Target, a putative phosphoglycerate mutase from Ezakiella: MIYIMRHGTTPYNKEGRLQGQRDIPLSEEGINQAKEAALRLKDIHFDEIYSSDLMRAHKTAEIIARFHDTGGVINDRRLREIGLGTWEGKTYDYLRNNEPDYVLFYNSPQLYKGDIPEKYSDVLKRLNDFFNELDHDKDILVVSHGFVIYHLLKDIHNYEPIVPIDNCEVIKYDFKNNTFERNFMR

Starting nanobody (VHH): EVQLVESGGGLVQPGGSLRLSCAASGFDLSDFNYIGWVRRAPGKGEELVARLNLDSGSTSYADSVKGRFTISADISKNTAYLQMNSLRVEDTAVYYCARWTERYGDPFNAHAYWGQGTLVTVSS

Folding the sequences together gives this model.
Amino acid sequence: MIYIMRHGTTPYNKEGRLQGQRDIPLSEEGINQAKEAALRLKDIHFDEIYSSDLMRAHKTAEIIARFHDTGGVINDRRLREIGLGTWEGKTYDYLRNNEPDYVLFYNSPQLYKGDIPEKYSDVLKRLNDFFNELDHDKDILVVSHGFVIYHLLKDIHNYEPIVPIDNCEVIKYDFKNNTFERNFMR
Amino acid sequence: EVQLVESGGGLVQPGGSLRLSCAASGFDLSDFNYIGWVRRAPGKGEELVARLNLDSGSTSYADSVKGRFTISADISKNTAYLQMNSLRVEDTAVYYCARWTERYGDPFNAHAYWGQGTLVTVSS
């Protein structure tokens, strides 16, 4: 069984700033969210815990791993958020008002022709390659980022999240049957 | 603590009506600008059947329920509702209440939450 988790809140999330591959740390709120998630997950068995190597994801995964005997968190760069180039650090409001190509990218990233964000097809490929290489007979936690989780589910797995995915939310993924479960720990 | 508690589910005959309630506690509904009802039928994915924008009052419905279902909220009772009329066998599902916000301007900072669900069974 695969469990997919979005990292905890950061200062950039609270400010409405694009992060991409900038290495923004968890906020105090984000650390507390991860601690609460760790308590919810303490009775789920994990054979392995993977995360993006960005510190907000890695720290979230480390907090979870304190309740599990996995030998540590395994980093993988393929789990990173989409690279956003020169848009990183700018606010959502600034970009919406000043960058026409951002509006196209936000609404339809597959149609974006520019070179500021990481290529959408390359993002989907690196995520899909990561999940295909996992040992699907194991119970695995994967900690990653909002954009890449949403688009992996929507465009690779034909499962569009119609309620937004929250920070520290965990999605249960049955890889063999290609099925997803949200709200399984409520 | 934050909770959304759905109620009002049960067994009903085709053509009947039910009113689902979603009681919020630990937060005010008015602090979030969206409330919605999601259903999950056996062997099917999620469907957003109704959405209410609490700031504007605008509503949105899935084509499968349009004209039959009505979403509403009573802020003074911190409660949302789904009125379901002219029920059909295909409306059988677990119904979840969900809330989120778009006020932060970041589409990935929505503070989404949804409840445990209530079962609606439409059968002769």

The site combined a target loop carrying Ile162, Val163 and Pro164 with the helical aromatic residues Tyr106, Phe147 and Tyr150. The binder's CDR3 reached both patches, while framework residues met the target's Tyr159, Ile162 and Asn183. Numbering is sequential along each chain and follows no antibody scheme.

All structures and binding effects here were computed, and only experiments could confirm them. Each design was compared with the template, meaning the best design up to that point.

## Design 1: Ala110Phe

Ala110Phe was computed to be unfavorable. In the template, this CDR3 alanine rested against the target's Pro164, whereas the phenylalanine variant had no reliably predicted binding position. A ring may have been too large for a space that suited a methyl group.

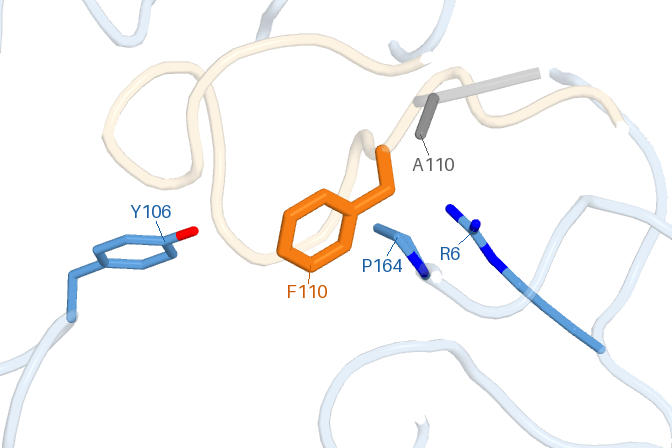
Ala110Phe, with the old side chain gray, the new one orange, and target Arg6, Tyr106 and Pro164 blue. Dashes in these pictures mark polar contacts in a single prediction; some don't hold up in repeat predictions, and the text doesn't count them.

## Design 2: Tyr113Asp

The CDR3 change Tyr113Asp came out neutral and was not kept. Tyrosine had only grazed the target's Arg186, and aspartate found no lasting partner. Elsewhere, binder Arg40 gained a salt bridge to target Glu181 and binder Tyr104 met target Tyr92, but binder Asn109 lost its hydrogen bond to the target's Asn13 backbone. These effects may have cancelled.

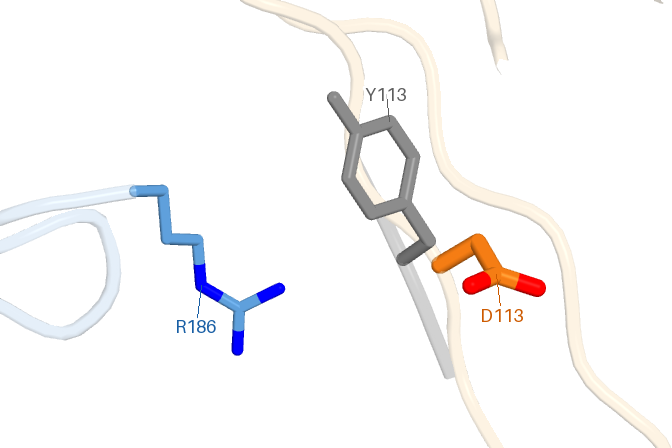
Tyr113Asp, shown with target Arg186.

## Design 3: Gly105Tyr

The computed effect of Gly105Tyr was unfavorable. This CDR3 glycine had lightly brushed the target's Tyr92 and Arg96, and with tyrosine the modelled complex became uncertain. Glycine permits backbone turns that other residues resist, which the loop may have needed.

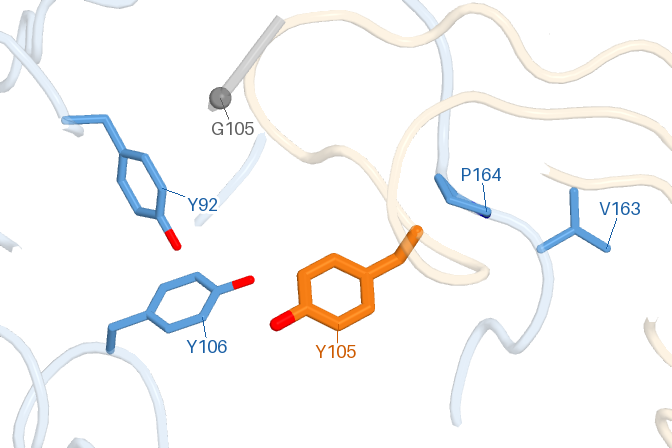
Gly105Tyr laid onto the template's pose, with target Tyr92, Tyr106, Val163 and Pro164.

## Design 4: Tyr113Gln

Tyr113Gln made essentially no computed difference, so the template stayed. A faint contact with target Arg186 gave way to one with Asp166, and the binder shifted. Its Arg40 formed a salt bridge with target Glu181, while its Phe108 left target Gly146 for Glu81 and gained a backbone hydrogen bond to target Asn13. Since aspartate was also tolerated, side chain 113 probably contributed little.

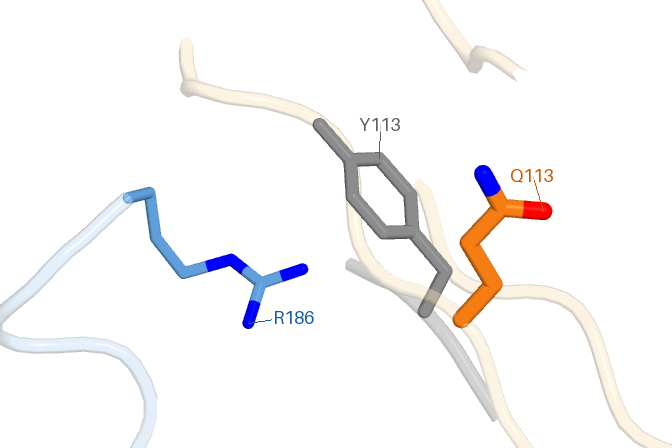
Tyr113Gln, shown with target Arg186.

## Design 5: Trp100Tyr

Trp100Tyr, in CDR3, was computed to be unfavorable. The tryptophan had lain against the target's Val163 and Pro164, but the variant could not be placed with confidence. A smaller ring bearing a hydroxyl probably covered this nonpolar stretch less well.

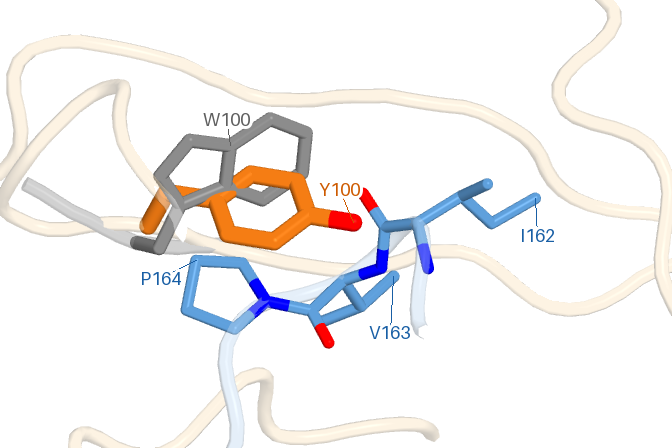
Trp100Tyr overlaid on the template's pose, with target Ile162, Val163 and Pro164.

## Design 6: Phe108Met

For Phe108Met, the prediction was unfavorable. This CDR3 phenylalanine had nestled against the target's Gly146, Phe147 and Tyr150, with its backbone hydrogen-bonded to target Arg6. Methionine gave no dependable complex, suggesting that a flexible hydrophobic chain could not stand in for a flat ring among aromatic neighbors.

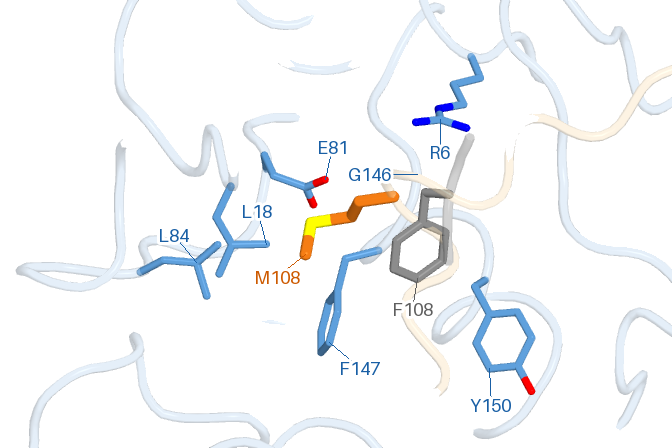
Phe108Met among target residues including Arg6, Gly146, Phe147 and Tyr150.

## Design 7: Ala110Ile

Ala110Ile gave an unfavorable computed result. Alanine's contact with target Pro164 was replaced by an unsettled binding arrangement. Isoleucine branches right beside the backbone, where it may have crowded the target loop.

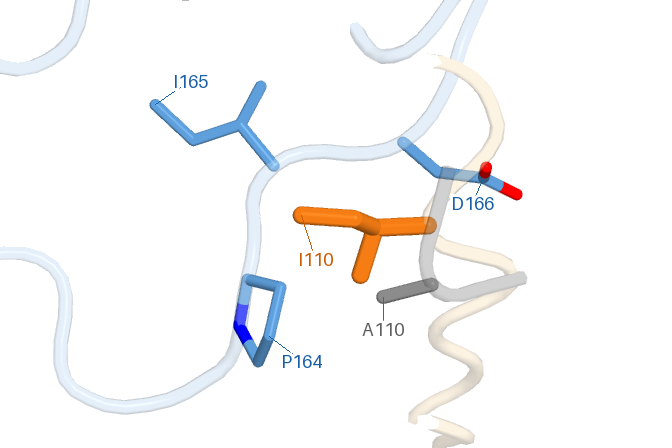
Ala110Ile laid onto the template's pose, with target Pro164, Ile165 and Asp166.

## Design 8: Gly105Leu

Gly105Leu was computed to be unfavorable. Glycine had made only marginal contact with target Tyr92 and Arg96, yet leucine left the binder's position in doubt. Those contacts did not explain the loss, though the similar result with tyrosine pointed to limited room or a need for glycine's flexibility.

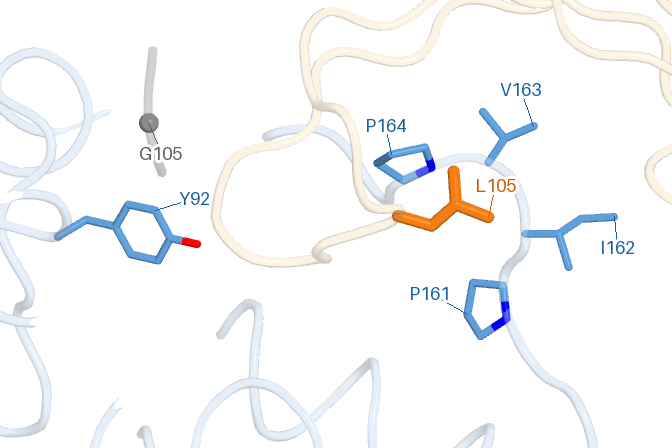
Gly105Leu overlaid on the template's pose, with target Tyr92 and Pro161 through Pro164.

## Design 9: Phe108Trp

Enlarging the ring through Phe108Trp was predicted to be unfavorable. No trustworthy fit replaced phenylalanine's packing against target Gly146, Phe147 and Tyr150. Taken with the methionine result, this suggested that the patch selected for size and shape as well as hydrophobicity.

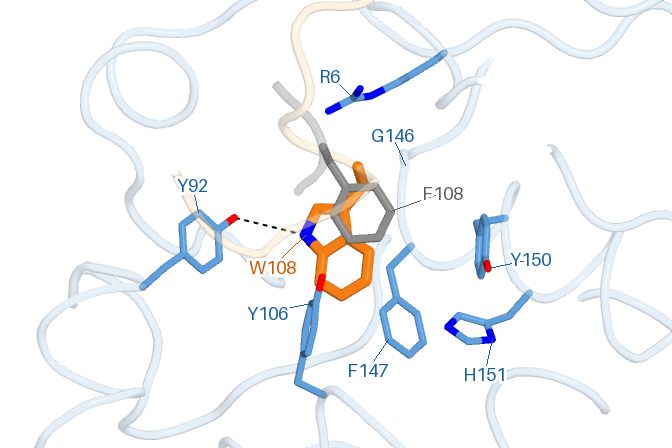
Phe108Trp among target residues including Tyr106, Phe147, Tyr150 and His151.

## Design 10: Ala110Leu

The calculation rated Ala110Leu unfavorable. Where alanine had fitted against target Pro164, leucine yielded no well-defined complex. Leucine branches farther out than isoleucine, so bulk, shared by all three replacements, was the likelier problem.

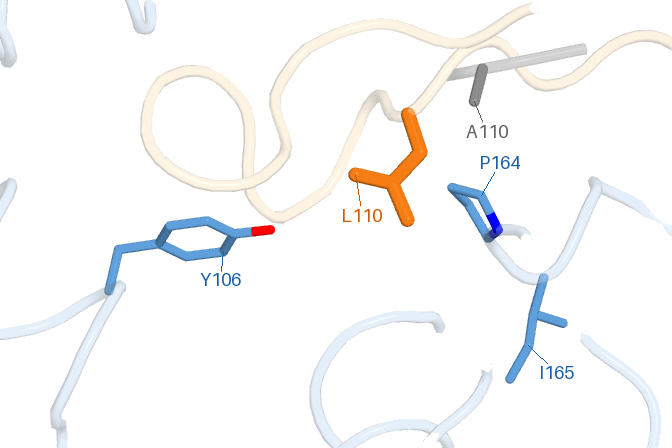
Ala110Leu with target Tyr106, Pro164 and Ile165.

## Design 11: Trp100Met

Trp100Met was computed to be unfavorable. Without the indole against target Val163 and Pro164, the binder had no convincing placement. Methionine retained nonpolar character but presumably lacked the broad, rigid face needed there.

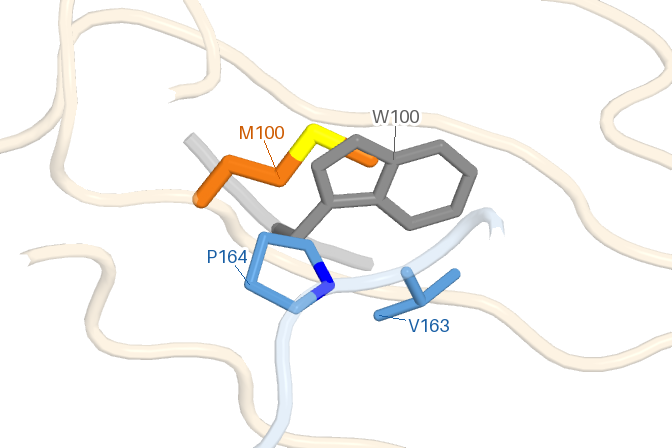
Trp100Met with target Val163 and Pro164.

## Design 12: Ala112Gln

An unfavorable prediction followed the CDR3 change Ala112Gln. Alanine had sat against target Pro164, and with glutamine the interface could not be modelled reliably. The longer side chain may not have fitted so close to the target loop.

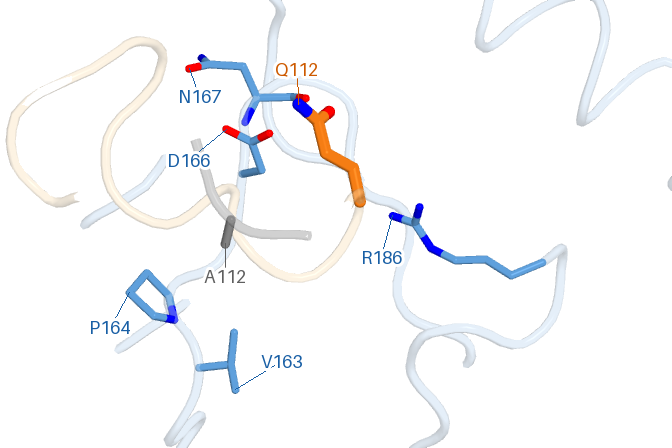
Ala112Gln laid onto the template's pose, with target Val163, Pro164, Asp166, Asn167 and Arg186.

## Design 13: His111Ser

His111Ser was computed to be favorable, and this design became the template. Both histidine and serine merely skimmed target Asp166. Elsewhere, binder Val38 gained packing against target Ile162 and binder Asn109 added a hydrogen bond to target Asn13, while binder Ala98 lost touch with target Val163. The benefit seemed indirect, perhaps because a smaller residue let CDR3 settle differently.

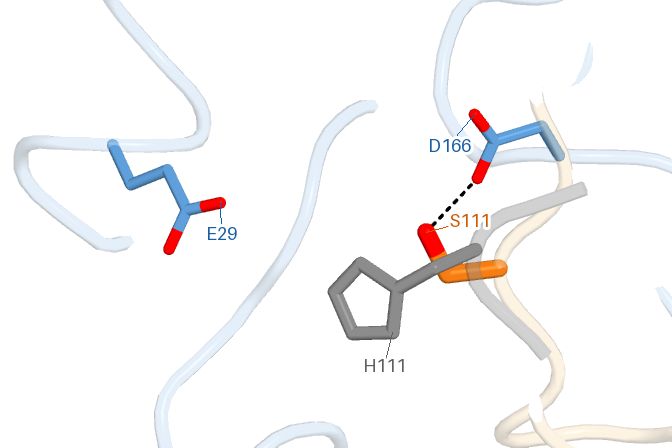
His111Ser with target Glu29 and Asp166.

## Design 14: Trp100Phe

On the new template, Trp100Phe was computed to be strongly unfavorable. Tryptophan had covered target Val163 and Pro164, while phenylalanine produced no credible bound arrangement. Like tyrosine and methionine, it probably offered too little surface to replace the fused rings.

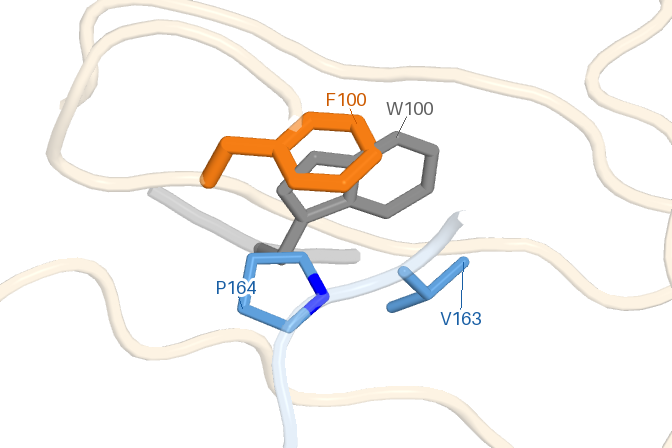
Trp100Phe with target Val163 and Pro164.

## Design 15: Ala112Ser

The computed effect of Ala112Ser was favorable, and it joined His111Ser in the template. By this stage, the alanine's backbone was hydrogen-bonded to target Asp166. Serine preserved that bond and added one to the backbone of target Pro164. Its hydroxyl apparently supplied a polar partner with very little extra bulk.

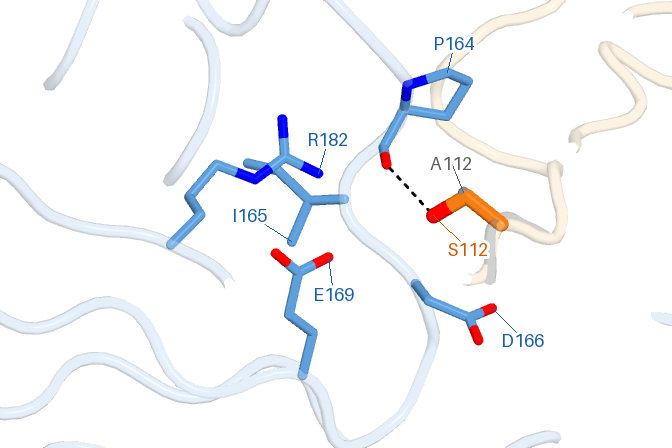
Ala112Ser with target Pro164, Ile165, Asp166, Glu169 and Arg182.

## Design 16: Ser112Tyr

Ser112Tyr was predicted to be unfavorable by a wide margin, so serine stayed. Its hydrogen bonds to target Pro164 and Asp166 gave way to an uncertain complex. Tyrosine also carries a hydroxyl, but at the far end of a ring, and like glutamine it was probably too large.

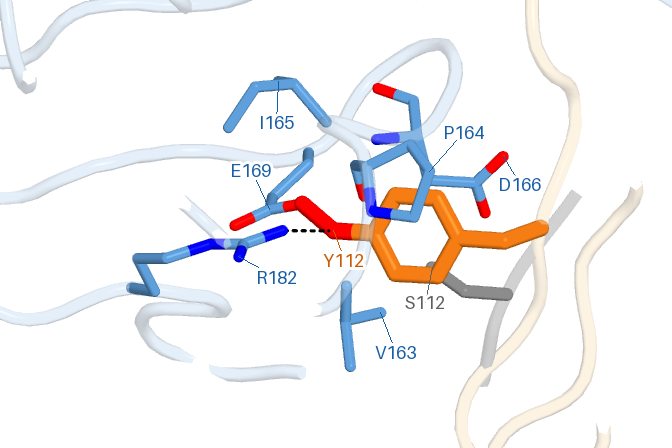
Ser112Tyr with target Val163 through Asp166, Glu169 and Arg182.

## Design 17: Tyr104Gly

Tyr104Gly, in CDR3, was computed to be favorable and was kept. Tyrosine had leaned on target Tyr92, whereas glycine scarcely reached Tyr92 and Asp93. However, binder Ala98 regained contact with target Val163, and binder Arg103 formed a hydrogen bond to target Asn167, while also approaching the like-charged target Arg6. A more flexible loop may have outweighed both the lost packing and that possible repulsion.

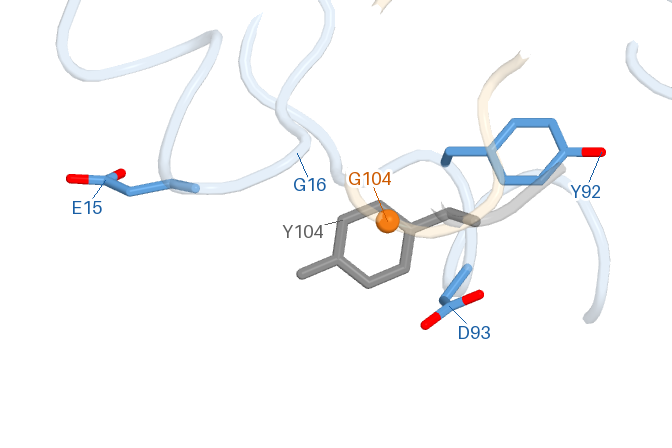
Tyr104Gly with target Glu15, Gly16, Tyr92 and Asp93.

## The resulting nanobody

The best design overall was Tyr104Gly/His111Ser/Ala112Ser: EVQLVESGGGLVQPGGSLRLSCAASGFDLSDFNYIGWVRRAPGKGEELVARLNLDSGSTSYADSVKGRFTISADISKNTAYLQMNSLRVEDTAVYYCARWTERGGDPFNASSYWGQGTLVTVSS

It was computed to be far more favorable than the starting nanobody, and its interface was predicted with confidence.

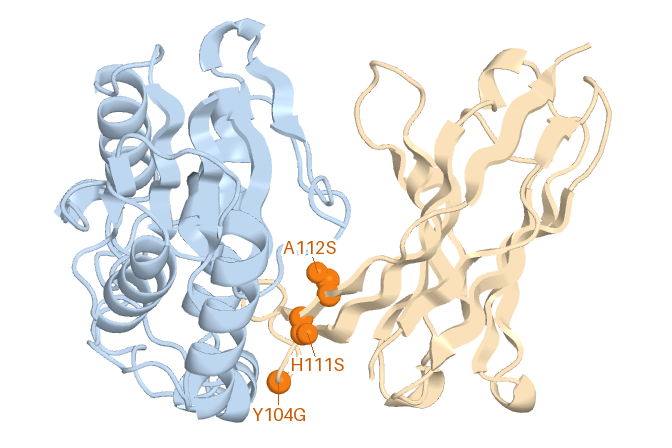
The whole final complex, with the target pale blue, the binder pale orange and the changed side chains as orange spheres.

## What the target wants

The predictions favored a binder that fitted closely around the target's Ile162 to Asp166 loop. That meant tryptophan at binder position 100 against target Val163 and Pro164, alanine at 110 against the same proline, and serine at 112 bonding to its backbone. Phenylalanine was preferred at 108, where it finally sat among target Tyr106, Phe147, Tyr150 and His151.

Other modelled contacts were never tested by a change. Binder Asn109 hydrogen-bonded to target Asn13, framework Val38 and Leu48 met target Ile162, and framework Arg40 and Glu46 paired with target Glu181 and Tyr159, respectively.

Around this core, the predictions favored small CDR3 residues, with glycine at 104 and 105 and serine at 111, while 113 accepted aspartate or glutamine without benefit. They argued against replacing Trp100 or Phe108, even with similar residues, and against adding large side chains at 105, 110 or 112.